Biochemist: The target is a YcfA family protein: MTKIPRSVKPAELVRALKKEGFVVDRQTGSHARLKHPDGRATSIALHPKPVFHGTLRKILKEVDVSVEILQKLLK

The starting design is a nanobody: EVQLVESGGGLVQPGGSLRLSCAASGFTISKYSMSWVRQAPGKGLEWIGRIYVFGLVEYNPSLKSLVTISRDNSKNTLYLQMNSLRAEDTATYYCARGAIRGGIRADIWGQGTTVTVSS

How does it sit?

Structural biologist: Every structure and binding change here is computed, not measured. Numbering runs sequentially along each chain, without an antibody scheme.

The binder's CDR2 lies against the target's helices. Y52, F54, L56 and E58 gather around target I69, while the backbone at V53 and F54 hydrogen-bonds to target E20. R50 forms a salt bridge with target D64, and in CDR1, Y32 rests on target H36, P37 and D38.

Biochemist: Does the first trial, G98R+I100T, undermine what this design does well?

Structural biologist: No, it is predicted to build on it. In CDR3, G98 only grazes target D38, whereas arginine reaches target D38 and R40, despite sharing the latter's charge. T100 settles against target D64, which isoleucine merely brushes, and K31 gains a backbone hydrogen bond to target H36. Either substitution could be responsible, and both carry forward.

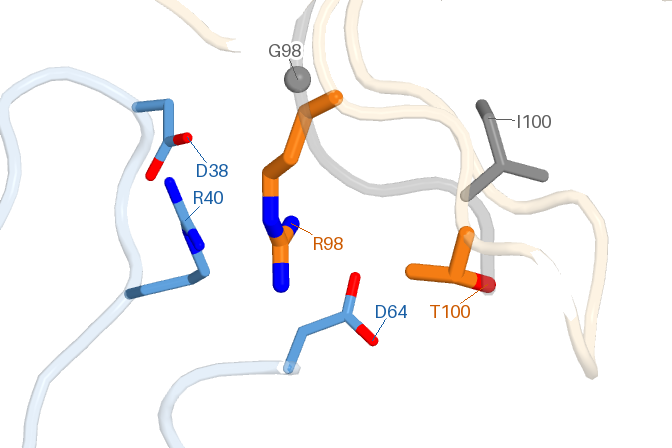
G98R+I100T near target D38, R40 and D64, with old side chains gray, new ones orange and target residues blue. These views use one predicted model apiece and draw its polar contacts as dashes; the description keeps to bonds found in a majority of the models.

Biochemist: Indicate whether R98Q+T100N raises, lowers or preserves binding against the best design so far.

Structural biologist: It lowers predicted binding. Glutamine gives up most of arginine's contact, and N100 trades packing against target D64 for a backbone hydrogen bond with target D38. K31 and Y32 also let go of target H36, so the new bond apparently cannot cover the losses.

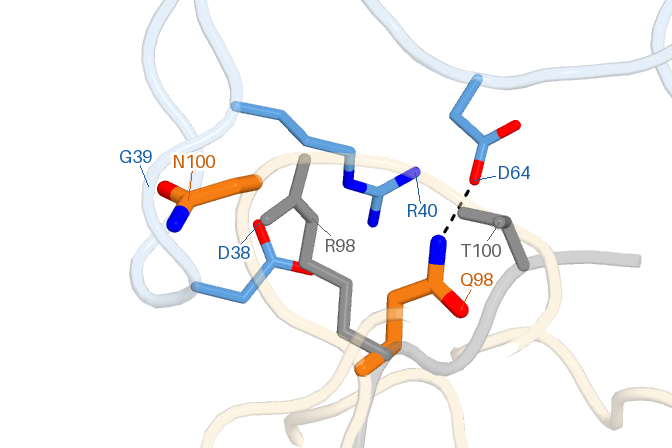
R98Q+T100N beside target D38, G39, R40 and D64.

Biochemist: Would you expect E58F+R98Y to loosen the binder's hold?

Structural biologist: Yes, the predicted hold loosens greatly. E58 sits near target E68 and R98 near target R40, so two like-charge pairings disappear. Aromatic rings may suit these polar surroundings poorly, but the variant has no reliable placement to confirm that.

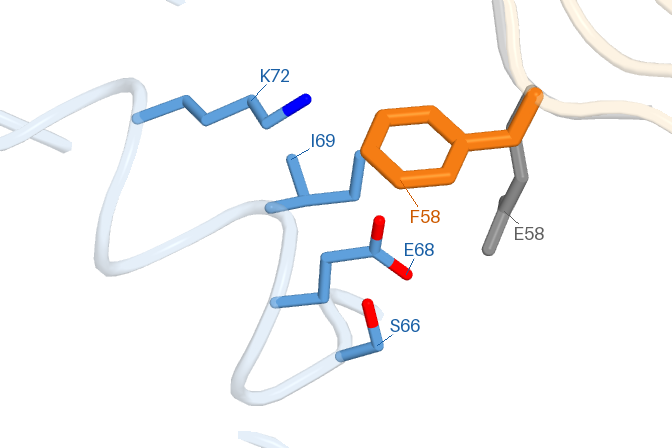
E58F laid onto the earlier design's pose, with target S66, E68, I69 and K72.

Biochemist: Tell me whether Y52N+V53R affects binding.

Structural biologist: It seems to: modelled binding weakens sharply. Y52 spans target E20 and I69, and V53 also lies against that glutamate. Losing the ring or crowding in a long arginine could disrupt this patch, though the new contacts are too uncertain to describe.

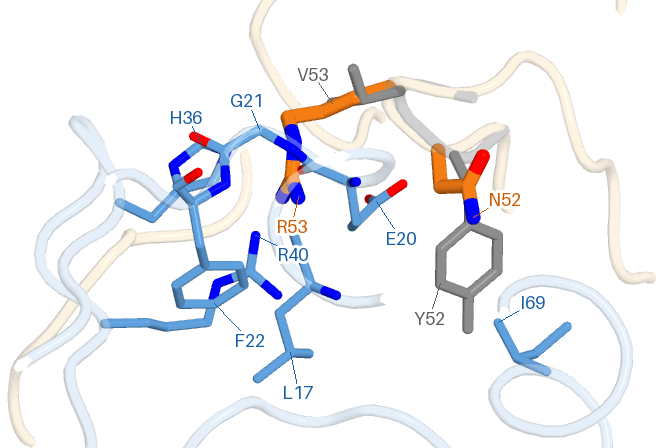
Y52N+V53R laid onto the earlier design's pose, near target E20, H36, R40 and I69.

Biochemist: What does F54A+G102H do to affinity?

Structural biologist: It raises predicted affinity. Alanine gives up the ring's contacts with target I69, K72 and L73 but keeps the backbone bond to target E20. Y52 now reaches target V65, L56 reaches target L73, and E58 regains a hydrogen bond to target S66. Less bulk may let CDR2 seat better, although H102, with no steady target contact, could contribute indirectly. Both substitutions stay.

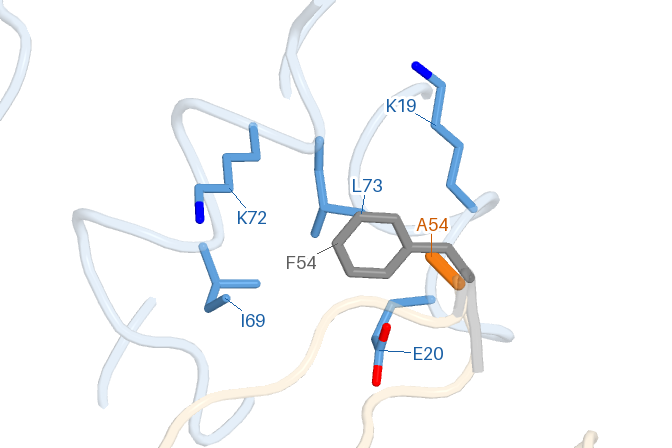
F54A with target K19, E20, I69, K72 and L73.

Biochemist: Rate Y52N+R98F as a change to binding.

Structural biologist: Very harmful, the prediction suggests. It removes the ring lying across target E20, V65 and I69, along with R98's current salt bridge to target D38. No dependable arrangement emerges, and either loss could matter.

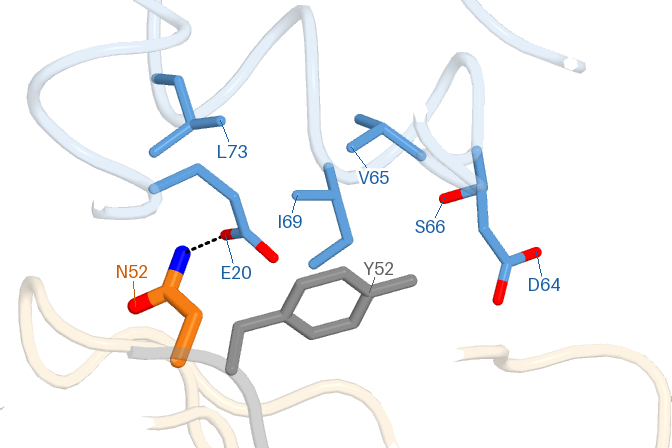
Y52N among target E20, V65, S66 and I69.

Biochemist: Does V57T+R98G undermine the best design so far?

Structural biologist: No, it keeps pace in the prediction. T57 brushes target I69, where valine makes no steady contact, while glycine abandons target D38 and R40. The arginine therefore looks dispensable here, unless threonine compensates. Neither substitution is kept.

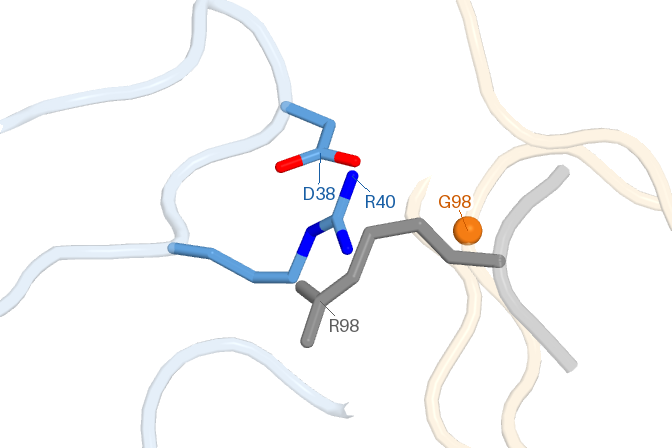
R98G beside target D38 and R40.

Biochemist: Does A54F+R98G raise, lower or preserve binding?

Structural biologist: It lowers computed binding. The restored ring meets target I69 and L73, and T100 gains a hydrogen bond to target D64, but Y52 loses target V65 and L56 loses target L73. Since R98G is tolerated in the previous trial, I suspect the phenylalanine hinders its neighbours.

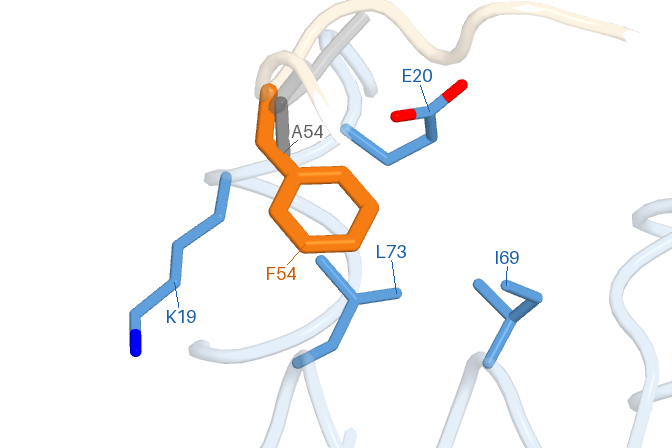
A54F with target K19, E20, I69 and L73.

Biochemist: Would you expect V53P+L56F to loosen the hold?

Structural biologist: Yes, the modelled hold is far looser, with no trustworthy pose. V53 bonds to target E20 through its backbone, and proline lacks an amide hydrogen to donate. Phenylalanine may also be too bulky for leucine's place against target I69, K72 and L73.

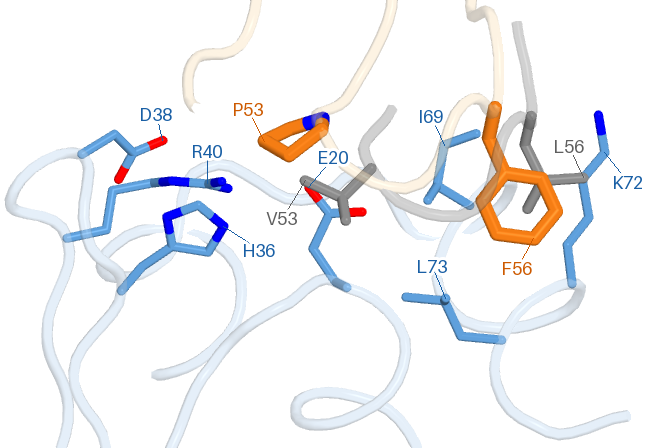
V53P+L56F near target E20, I69, K72 and L73.

Biochemist: Tell me whether V53T+E58D affects binding.

Structural biologist: It doesn't appear to in the prediction. Threonine keeps valine's contacts and adds hydrogen bonds to target E20 and H36. Aspartate still reaches target S66 and I69 while avoiding target E68. However, K31 and Y32 lose target H36, and Y32 loses target P37, perhaps cancelling the gains. The pair is not retained.

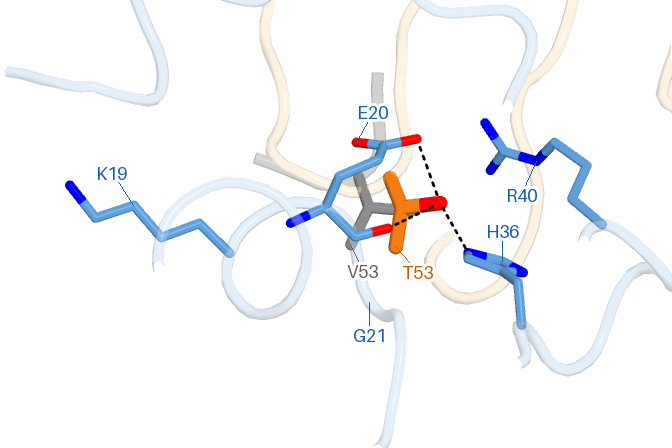
V53T with target E20, G21, H36 and R40.

Biochemist: What does S33Y+R98N do to affinity?

Structural biologist: It reduces expected affinity. Where serine hardly reaches the target, Y33 hydrogen-bonds to target R40 and leans on target D64. But neutral N98 cannot keep the salt bridge to target D38, Y32 slips off target H36 and P37, and T100 leaves target D64. Those losses may outweigh the tyrosine's additions.

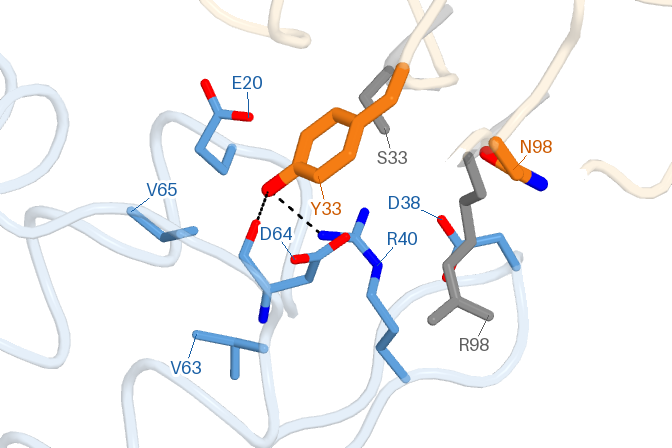
S33Y+R98N near target E20, D38, R40 and D64.

Biochemist: Rate R50Y+Y52H for binding.

Structural biologist: Most likely very harmful, as modelled. Tyrosine cannot reproduce R50's salt bridge to target D64, and histidine offers a smaller, more polar ring to target V65 and I69. Both are plausible causes, but the variant cannot be placed with confidence.

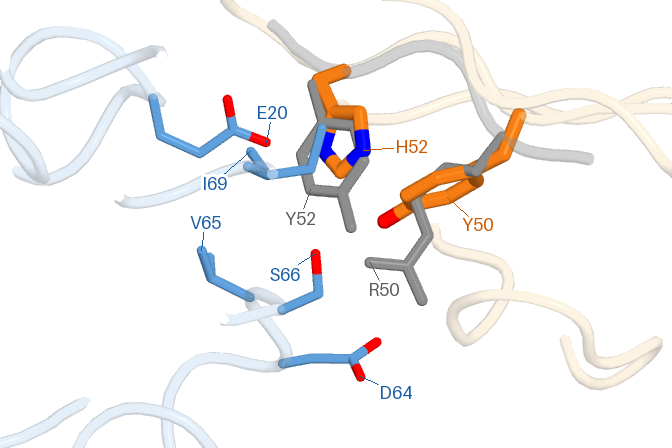
R50Y+Y52H with target E20, D64, V65 and I69.

Biochemist: Does S33L+D107Y undermine the best design so far?

Structural biologist: No, it builds on it, with a large predicted gain. Both positions only skim the target before and after, so their own contacts don't explain it. Elsewhere, T100 gains hydrogen bonds to the backbone of target D38 and rests against target G39, while R98 leaves target D38. Leucine's bulk, or removing a negative charge near that aspartate, may reposition CDR3. Both substitutions carry forward.

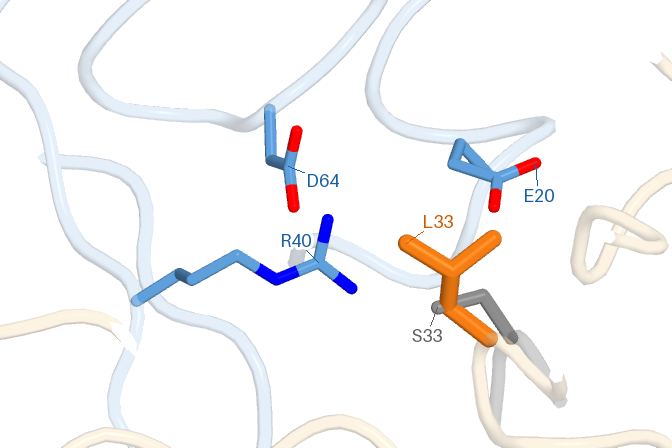
S33L beside target E20, R40 and D64.

Biochemist: Indicate whether K31T+A99R raises, lowers or preserves binding.

Structural biologist: It lowers predicted binding. T31 keeps lysine's backbone bond to target H36, and R99, like alanine, only grazes target D38. T100 loses a hydrogen bond to that aspartate's backbone, which may account for the decline.

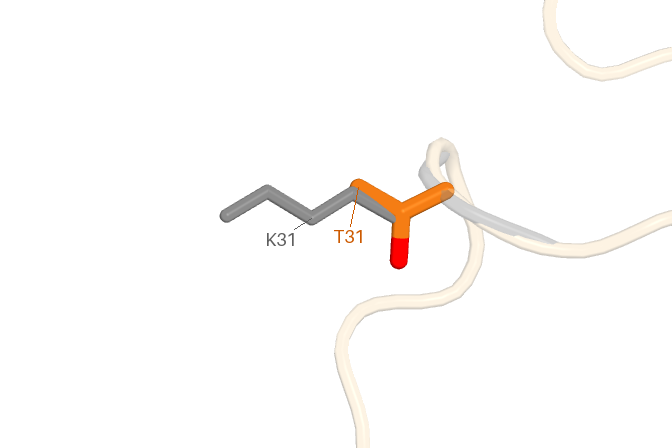
K31T, with no target residue near enough to draw.

Biochemist: Would you expect Y32W+Y52N to loosen the hold?

Structural biologist: Yes, the computed hold loosens severely. W32 keeps target P37 and D38 but loses target H36. N52 hydrogen-bonds to target E20 yet no longer covers target V65 and I69, and the backbone bonds from K31, V53 and A54 vanish. Every trial containing Y52N fares much worse, which implicates it, although it is never tried alone.

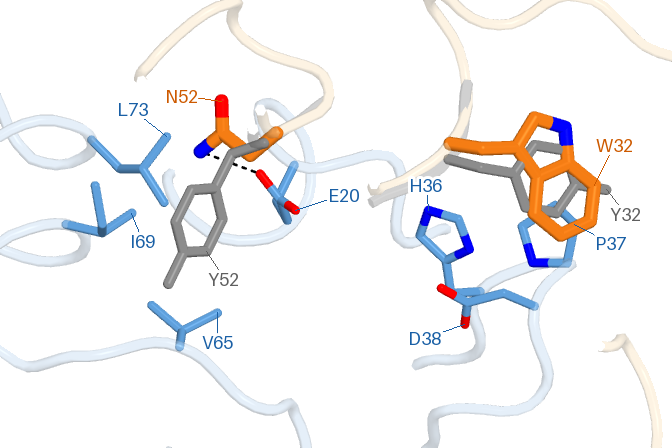
Y32W+Y52N among target E20, H36, P37, D38, V65 and I69.

Biochemist: Tell me whether L33Q+A54M affects binding.

Structural biologist: It seems to: predicted binding weakens. Q33 adds a hydrogen bond to the backbone of target D64, and M54 adds contact with target K19 and L73, but E58 comes off target I69. Bulk at binder position 54 may again be unwelcome, or glutamine's bond may not repay the cost of shedding water.

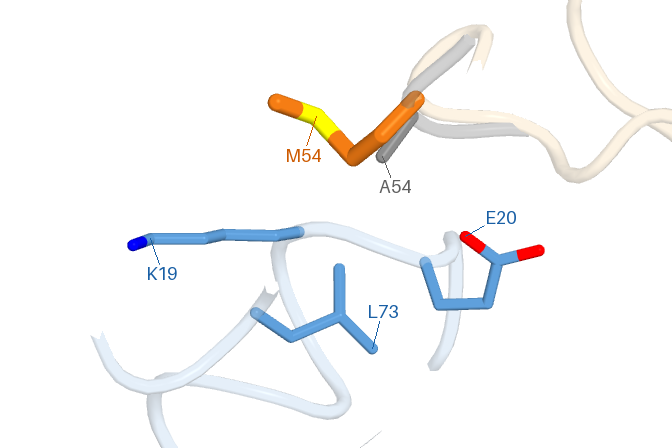
A54M with target K19, E20 and L73.

Biochemist: Which design is best overall?

Structural biologist: The one carrying S33L+F54A+G98R+I100T+G102H+D107Y, which has a confidently modelled interface and is predicted to bind far better than the start.

Its sequence is: EVQLVESGGGLVQPGGSLRLSCAASGFTISKYLMSWVRQAPGKGLEWIGRIYVAGLVEYNPSLKSLVTISRDNSKNTLYLQMNSLRAEDTATYYCARRATRHGIRAYIWGQGTTVTVSS

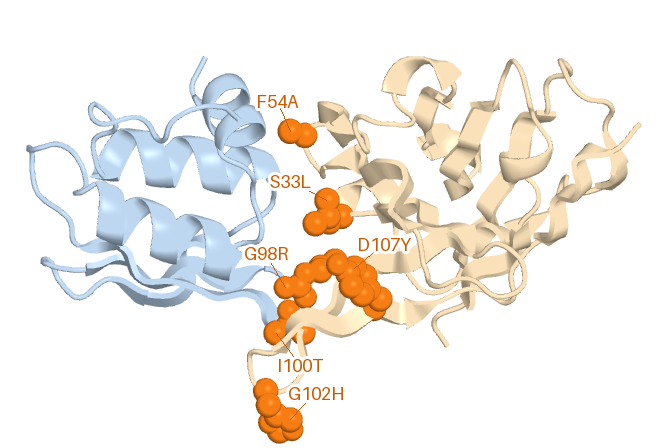
The whole final complex, with the target pale blue, the binder pale orange and side chains that differ from the start as orange spheres.

Biochemist: What does this target want from a binder?

Structural biologist: The predictions favor a compact CDR2, with aromatic Y52 and aliphatic L56 covering the hydrophobic patch of target V65, I69 and L73. Valine or threonine at binder position 53 and a small alanine at 54 suit the backbone bonds to target E20, while an acidic residue at 58 reaches target S66.

They also favor Y32 against target H36, P37 and D38, threonine at binder position 100 along the backbone of target D38, and L33 together with Y107. Positive charge surrounds target D64, which pairs with the binder's R50, R98 and R105, although R98 appears replaceable in an earlier design.

They disfavor shrinking Y52, enlarging A54, and pairs that put proline or arginine at binder position 53 or aromatics at 50, 56, 58 or 98. Because substitutions come in pairs, these individual preferences remain inferences. Across the trials, a new contact seldom seems to help when it costs neighbouring residues theirs.